# Nanobody substitutions at the surface of Cmr5

The target was the CRISPR type III-B/RAMP module-associated protein Cmr5.

Target sequence: MRTDKICKTQVNDKNGLVKNKKLTLTKIHRVLMTLKFSTAHALDAKNNTICHLLTYERSLASDGQVNLSALFAVYQHLLWLLGHVREIDDKQVLPSQRLFLADAMAFIFNIYEQQSQI

Starting nanobody, numbered sequentially along its chain: EVQLVESGGGLVQPGGSLRLSCAASGFTVSTNGLSWVRQAPGKGLEWIGRIFDNGNVFYNPSLKSLVTISRDNSKNTLYLQMNSLRAEDTATYYCAKMDFNPDGPDDYGEFKFYWGQGTTVTVSS

Predicted structure:
């Protein structure tokens, strides 16, 4: 049963409407899928990050409103992951991957600020 | 090919200021985000902040009051202004670009950070 949870479904990355933002988000998504963490709490936060990112990406492909709540949730989970990895000194997370988490968090927040301006 | 060359490091007294430069080639700074990171002797890498293609900047909260990131798109160059320097700011400073290679061995490709050789800042009386 591969379609009963949204976070287990791969994002359809055939999308031309927001190609620069979609391509950048696809990069973040793909790197997040490869990250390993030492604790169940961190794995849950990673899964939540991926699920909210997929939710946000789907809202870009629709004619409806962009799901800014999902995007902000991505930011919150990345912030938590970065803090948790530093607090426990998670040896499975390489220094370059810690830098990735910080860059991704900043990237998500920048998109959120741009899209939340009215 | 992507290249990043940091410069402007040197010896500075506590309380002093310094501006570092990162000359970029193989891509355009105005269409790519770039980050500053640093590594103190014997310590791990520390993220300083990132400037985005639209000019917005996001900083490491612990460093926010000490640093300013800017760029000159006509020179394809990134800057790090540092003020009120202290001994603990002694480090090698790098600018970094995150890149994604779609031709990796997996369906999702490869992720890579590019950074230069760095420029060393020493804060000492």
């Amino acid at each position: 049963m591969r379609t009963d949870k949204i976070c287990k479904t791969q994002v359809n990355d055939k999308n031309g409407l927001v190609k620069n933002k979609k391509l950048t988000l696809t990069k973040i998504h793909r790197v997040l899928m490869t990250l390993k963490f030492s604790t169940a709490h961190a794995l849950d936060a990673k899964n939540n990050t991926i699920c909210h990112l997929l939710t946000y990406e789907r809202s870009l492909a629709s004619d409806g409103q962009v799901n800014l709540s999902a995007l902000f949730a991505v930011y919150q989970h990345l912030l938590w992951l970065l803090g948790h990895v530093r607090e426990i000194d998670d040896k499975q997370v390489l220094p370059s991957q810690r830098l990735f988490l910080a860059d991704a968090m900043a990237f998500i927040f920048n998109i959120y600020e741009q899209q939340s301006q009215i | 090919e992507v290249q990043l060359v940091e410069s402007g490091g040197g010896l500075v007294q506590p309380g002093g200021s310094l501006r570092l430069s990162c000359a970029a080639s193989g891509f355009t700074v105005s269409t790519n985000g770039l980050s500053w990171v640093r590594q103190a002797p014997g310590k791990g890498l520390e993220w300083i902040g990132r400037i985005f293609d639209n000019g917005n900047v996001f900083y490491n909260p612990s460093l926010k009051s000490l640093v300013t990131i800017s760029r000159d798109n006509s020179k394809n160059t990134l800057y790090l202004q540092m003020n009120s320097l202290r001994a603990e700011d002694t480090a090698t400073y790098y600018c970094a670009k995150m890149d994604f290679n779609p031709d990796g061995p997996d369906d999702y490709g490869e992720f890579k950070f590019y950074w230069g050789q760095g420029t060393t800042v020493t804060v000492s009386s």

All structures and effects described here were computed by a model, not measured.

## The CDR2 and CDR3 loops

The first variant changed the binder's phenylalanine 52 to leucine in CDR2. The starting design could not be placed reliably on the target, so the phenylalanine's contacts were unknown. Predicted affinity fell, and the start remained the running best. The variant's placement was also uncertain, leaving no structural explanation.

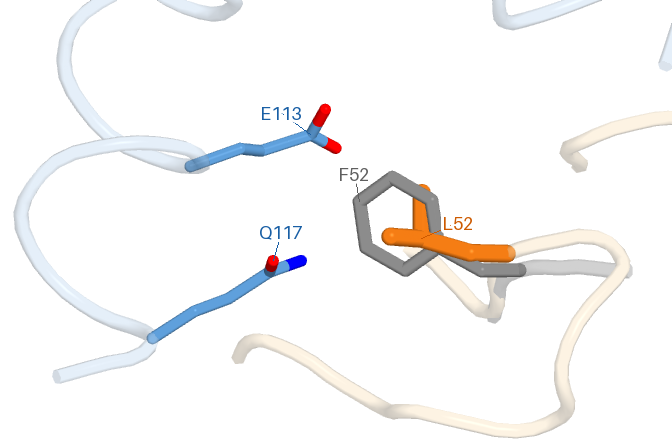
Phenylalanine 52 to leucine beside target Glu113 and Gln117, with the old side chain gray, the new one orange and target residues blue. In every panel, a dashed line is a polar contact in that particular model; only those that persist from model to model count as bonds in the text.

Next came proline 102 to aspartate in CDR3, again with no known contacts beforehand. This was a better predicted binder and became the running best. The complex could now be modelled, though Asp102 only grazed target Leu23. Removing proline's backbone constraint may have helped the loop settle.

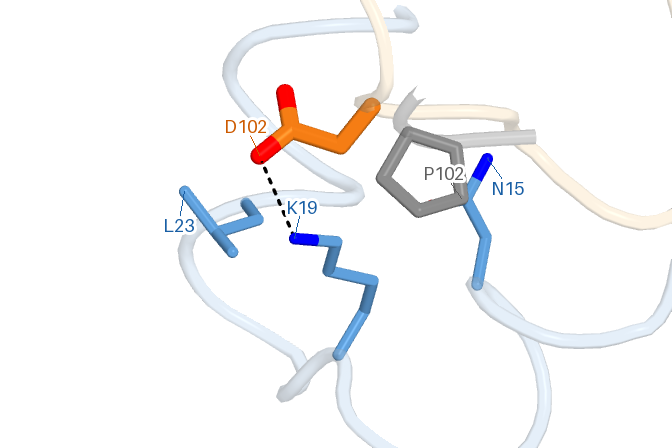
Proline 102 to aspartate, with target Asn15, Lys19 and Leu23.

In that complex, binder Phe52 lay against target Ala106, Phe107 and Asn110. Changing phenylalanine 52 to isoleucine was predicted to diminish binding sharply. No reliable arrangement emerged, suggesting that a branched side chain could not replace the flat ring on this helix.

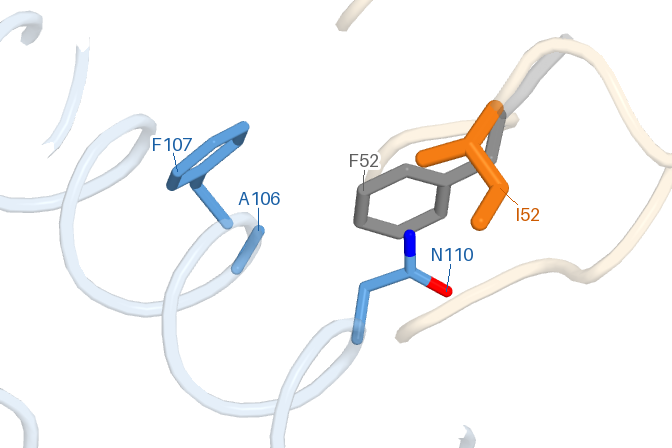
Phenylalanine 52 to isoleucine, with target Ala106, Phe107 and Asn110.

Phenylalanine 52 to tryptophan, on the same patch, was paired with aspartate 102 to proline, near target Leu23. The variant was far less likely to bind, by the model, and its position became uncertain. The larger ring, the restored proline or both could have been responsible.

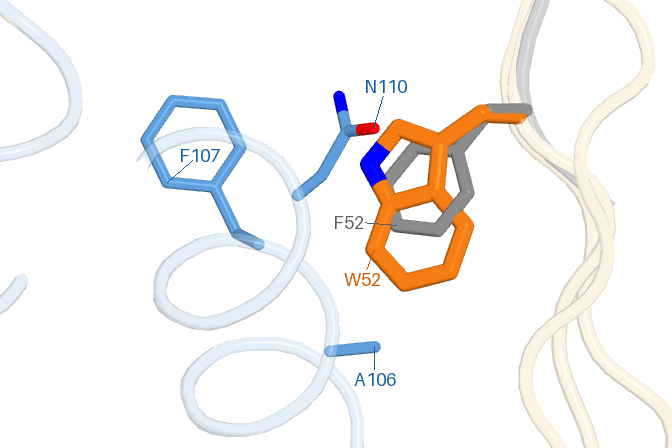
Phenylalanine 52 to tryptophan, with target Ala106, Phe107 and Asn110.

Tyrosine 108 to threonine altered a CDR3 residue with no consistent target contact. The modelled interface improved, and the substitution was kept. Thr108 only brushed target Thr34, but the binder shifted, bringing its Phe100 against target Lys22 and its Asp107 against target Arg30. The benefit was probably indirect, with the smaller residue letting the loop sit differently.

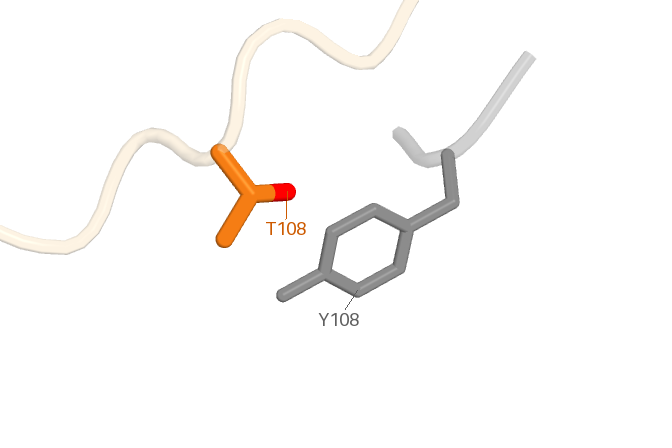
Tyrosine 108 to threonine, with no target residue near enough to draw.

Serine 35 to aspartate in CDR1 came with phenylalanine 52 to threonine. The serine had hydrogen-bonded to target Asp103, while the ring covered target Ala106, Phe107 and Asn110. Predicted affinity fell steeply, and the model found no dependable complex. Repulsion between two aspartates and loss of ring packing were both plausible causes.

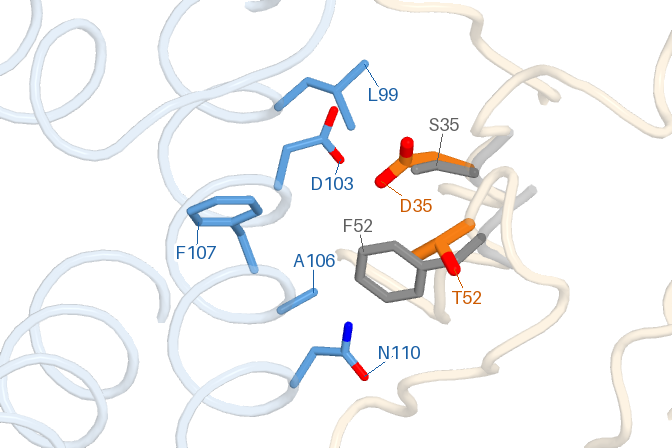
Serine 35 to aspartate and phenylalanine 52 to threonine, with target Leu99, Asp103, Ala106, Phe107 and Asn110.

Aspartate 102 to proline was then tried alone, at a residue now lightly touching target Lys19 and Asn20. The result was a poorer predicted binder. Pro102 skimmed target Arg30 and the nanobody moved. Despite some new contacts, its Trp47, Met98 and Phe100 lost packing against target Met105, Leu99 and Lys22, respectively, again suggesting that proline constrained the loop unfavorably.

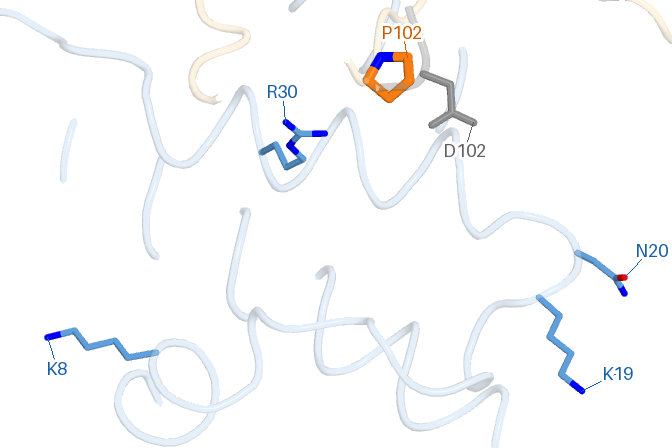
Aspartate 102 to proline, with target Lys8, Lys19, Asn20 and Arg30.

## Along the target from Ser96 to Gln114

Binder Phe111 nestled among target Val31, Ser96, Gln97 and Phe100. With phenylalanine 111 to tyrosine, the modelled interface deteriorated. The new ring retained only target Phe100, and binder Asp53 lost its salt bridge to target Lys22. The added hydroxyl may have been hard to accommodate in this partly hydrophobic site.

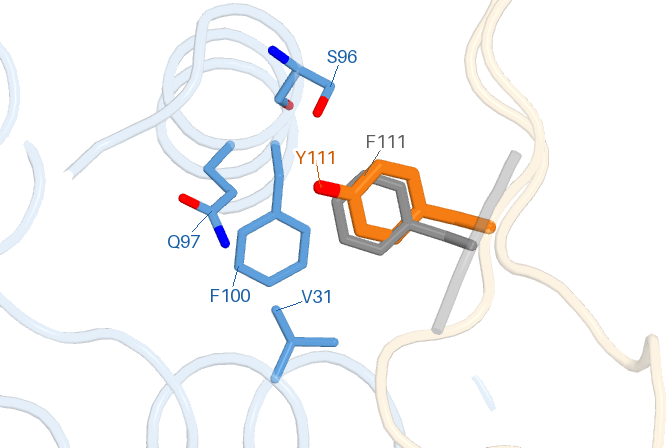
Phenylalanine 111 to tyrosine, with target Val31, Ser96, Gln97 and Phe100.

Another variant combined asparagine 54 to glutamate with phenylalanine 113 to tyrosine. The asparagine had no stable partner, while the phenylalanine rested on target Ser96 and Leu99. Predicted affinity rose greatly, and both substitutions entered the running best.

In the shifted complex, binder Glu54 hydrogen-bonded to target Asn110 and Gln114. Binder Tyr113 extended its packing to target Phe100 and Asp103, and formed hydrogen bonds to that aspartate and the backbone of target Leu99 and Phe100. Glutamate's reach and tyrosine's hydroxyl could each have helped, but their contributions were not separated.

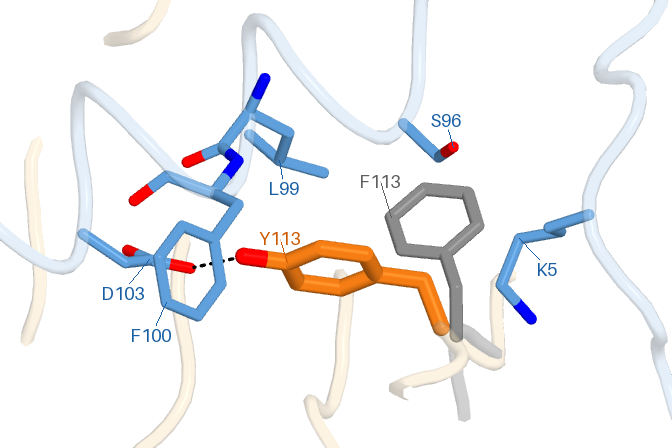
Phenylalanine 113 to tyrosine, with target Lys5, Ser96, Leu99, Phe100 and Asp103.

## CDR3 and the target's N-terminal region

Tyrosine 114 to phenylalanine removed a hydroxyl from a binder residue that just reached target Gln10. Predicted binding was essentially unchanged, so tyrosine stayed. The binder shifted and Phe114 made no persistent contact, consistent with a peripheral position.

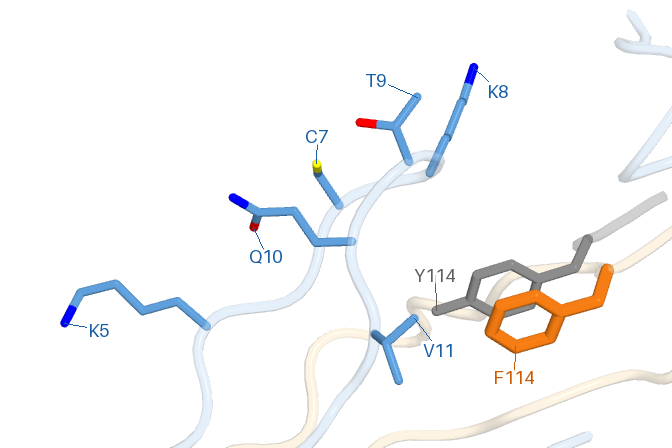
Tyrosine 114 to phenylalanine, with target residues including Lys5, Lys8 and Gln10.

Binder Gly109 made glancing contact with target Lys27, Arg30 and Val31. Changing glycine 109 to phenylalanine left predicted affinity about level, and it was not adopted. The ring packed against all three residues, but binder Asp107 lost its packing on target Arg30. The gains and losses may have cancelled out.

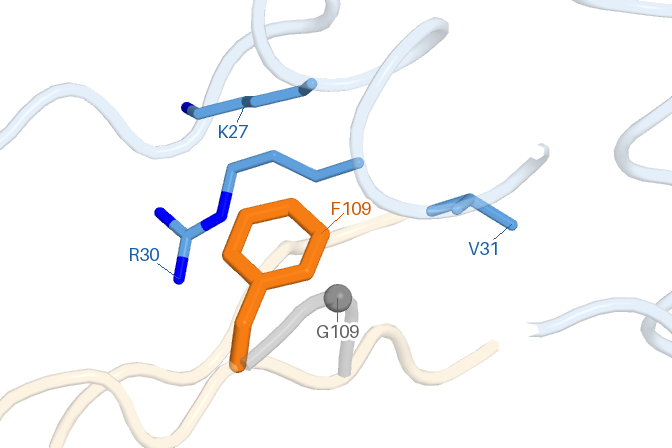
Glycine 109 to phenylalanine, with target Lys27, Arg30 and Val31.

## Around target Asp103 and Asn110

Phenylalanine 52 to tryptophan was next combined with glutamate 54 to asparagine. The ring had lain on target Ala106, Phe107 and Asn110, and the glutamate had bonded to target Asn110 and Gln114. The pair was predicted to diminish binding. Trp52 kept the same partners, but Asn54 scarcely reached target Gln114. The lost hydrogen bonds were a likely cost, although tryptophan's bulk could also have mattered.

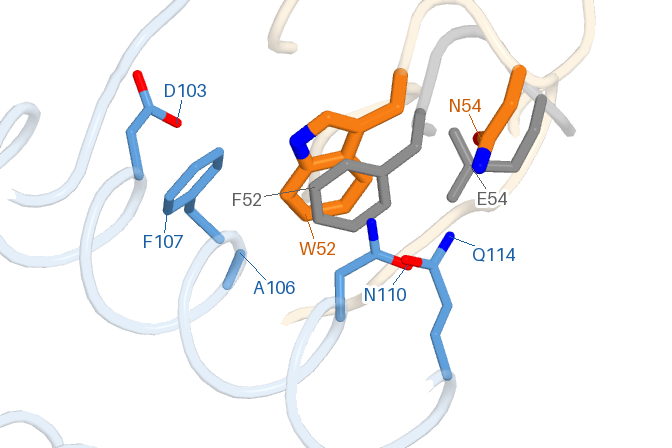
Phenylalanine 52 to tryptophan and glutamate 54 to asparagine, with target Asp103, Ala106, Phe107, Asn110 and Gln114.

Tyrosine 113 to aspartate replaced the binder ring that engaged target Ser96, Leu99, Phe100 and Asp103. The modelled interface deteriorated severely. Asp113 touched only target Ser96, and the position's hydrogen bonds disappeared. Placing a negative charge near target Asp103 probably added to the penalty.

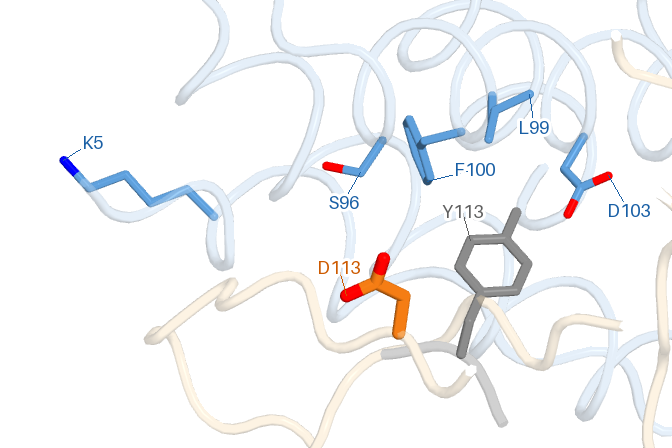
Tyrosine 113 to aspartate, with target Lys5, Ser96, Leu99, Phe100 and Asp103.

Asparagine 56 to leucine accompanied phenylalanine 111 to arginine. The asparagine had hydrogen-bonded to target Asn110, and the ring had occupied the site between target Val31 and Phe100. This was a much poorer predicted binder, with no trustworthy placement. Leucine's side chain could not hydrogen-bond and arginine brought charge to a packing site, so either might have been to blame.

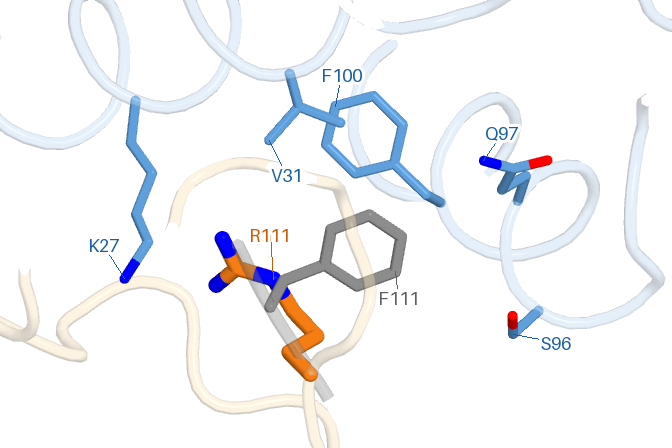
Phenylalanine 111 to arginine, with target Lys27, Val31, Ser96, Gln97 and Phe100.

Arginine 50 to tyrosine and tyrosine 113 to threonine altered two partners of target Asp103, one salt-bridged and one hydrogen-bonded. The variant was about as likely to bind, by the model, and the running best stood. Tyr50 kept arginine's packing on target Asp103 and Ala106 without the salt bridge, while Thr113 only grazed target Ser96 and Leu99. The new ring, or contacts gained by binder Met98, Phe100 and Asn101 as the complex shifted, may have compensated.

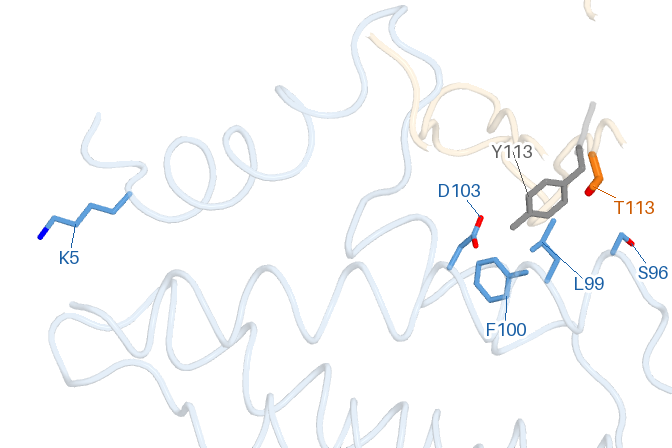
Tyrosine 113 to threonine, with target Lys5, Ser96, Leu99, Phe100 and Asp103.

Serine 35 to lysine replaced another hydrogen-bond partner of target Asp103. Predicted affinity fell. Lys35 formed a salt bridge to that aspartate, but binder Trp47 lost its hydrogen bond to it and binder Arg50 its packing against it. The long lysine apparently crowded an already well-occupied site.

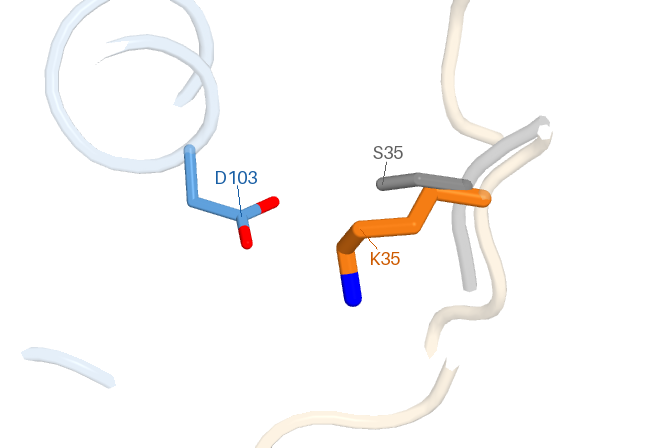
Serine 35 to lysine, with target Asp103.

## Packing near target Leu23 and Phe107

The binder's Phe100 leaned on target Leu23 and Lys27. Changing phenylalanine 100 to leucine made binding less likely, by the model. Leu100 kept target Lys27 but traded target Leu23 for target Phe100 as the binder moved. The smaller side chain perhaps could not span the original patch.

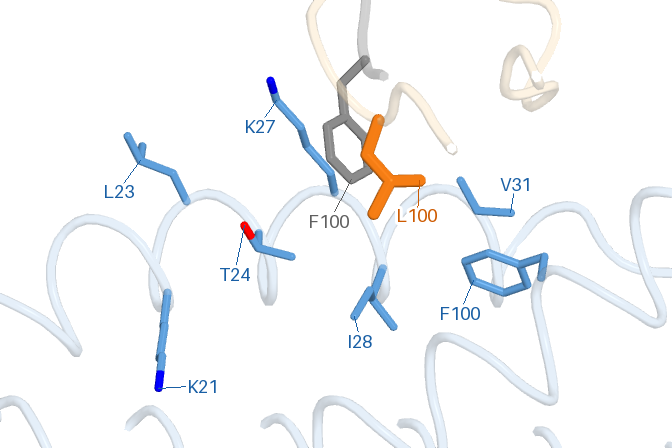
Binder phenylalanine 100 to leucine, with target residues including Leu23, Lys27 and Phe100.

Phenylalanine 52 to glutamine changed the residue covering target Ala106, Phe107 and Asn110. Predicted affinity dropped sharply, and the binder could no longer be positioned with confidence. A flexible, polar side chain presumably lacked the broad packing surface of the ring.

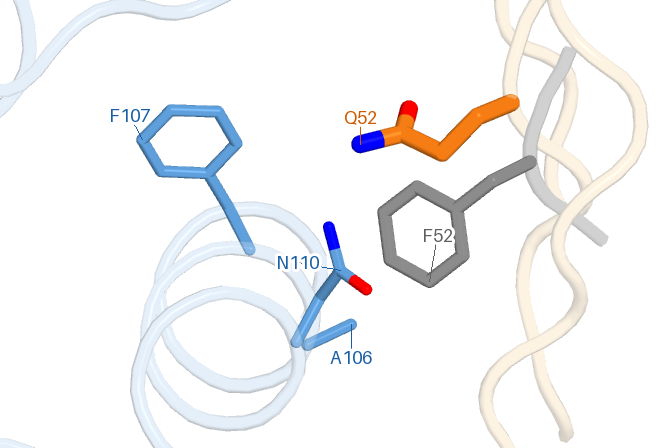
Phenylalanine 52 to glutamine, with target Ala106, Phe107 and Asn110.

## The whole interface

The best design overall carried proline 102 to aspartate, tyrosine 108 to threonine, asparagine 54 to glutamate and phenylalanine 113 to tyrosine. It was a far better predicted binder than the start, with an interface modelled at moderate confidence.

Final sequence: EVQLVESGGGLVQPGGSLRLSCAASGFTVSTNGLSWVRQAPGKGLEWIGRIFDEGNVFYNPSLKSLVTISRDNSKNTLYLQMNSLRAEDTATYYCAKMDFNDDGPDDTGEFKYYWGQGTTVTVSS

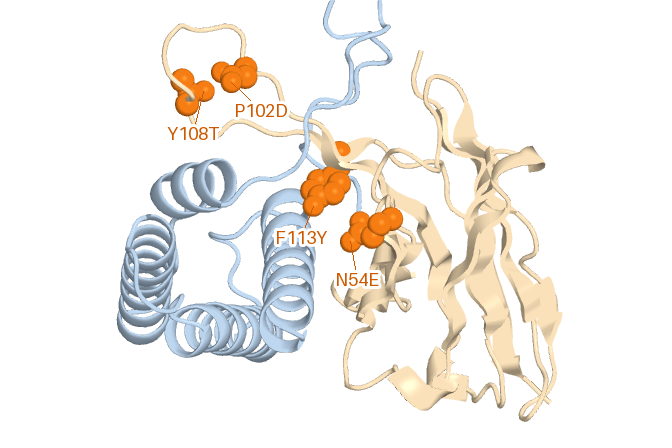
The final complex, with the target pale blue, the binder pale orange and side chains that differ from the start as orange spheres.

The predictions favored phenylalanine at binder positions 52, 100 and 111, with framework Val37, Trp47 and Trp115 covering target Leu99. They also favored polar partners around target Asp103, supplied by binder Ser35, Trp47, Arg50 and Tyr113, although Tyr50 with Thr113 served about as well. Binder Glu54 and Asn56 provided hydrogen bonds around target Asn110, while binder Glu46, Asp53 and Asp107 paired with target Arg86, Lys22 and Lys27, respectively. In CDR3, aspartate at 102 and threonine at 108 were preferred despite little direct contact.

By the model, the things to avoid in the binder were replacing those three phenylalanines, even with similar residues, putting proline at 102, crowding position 35 with lysine and bringing an acidic side chain near target Asp103.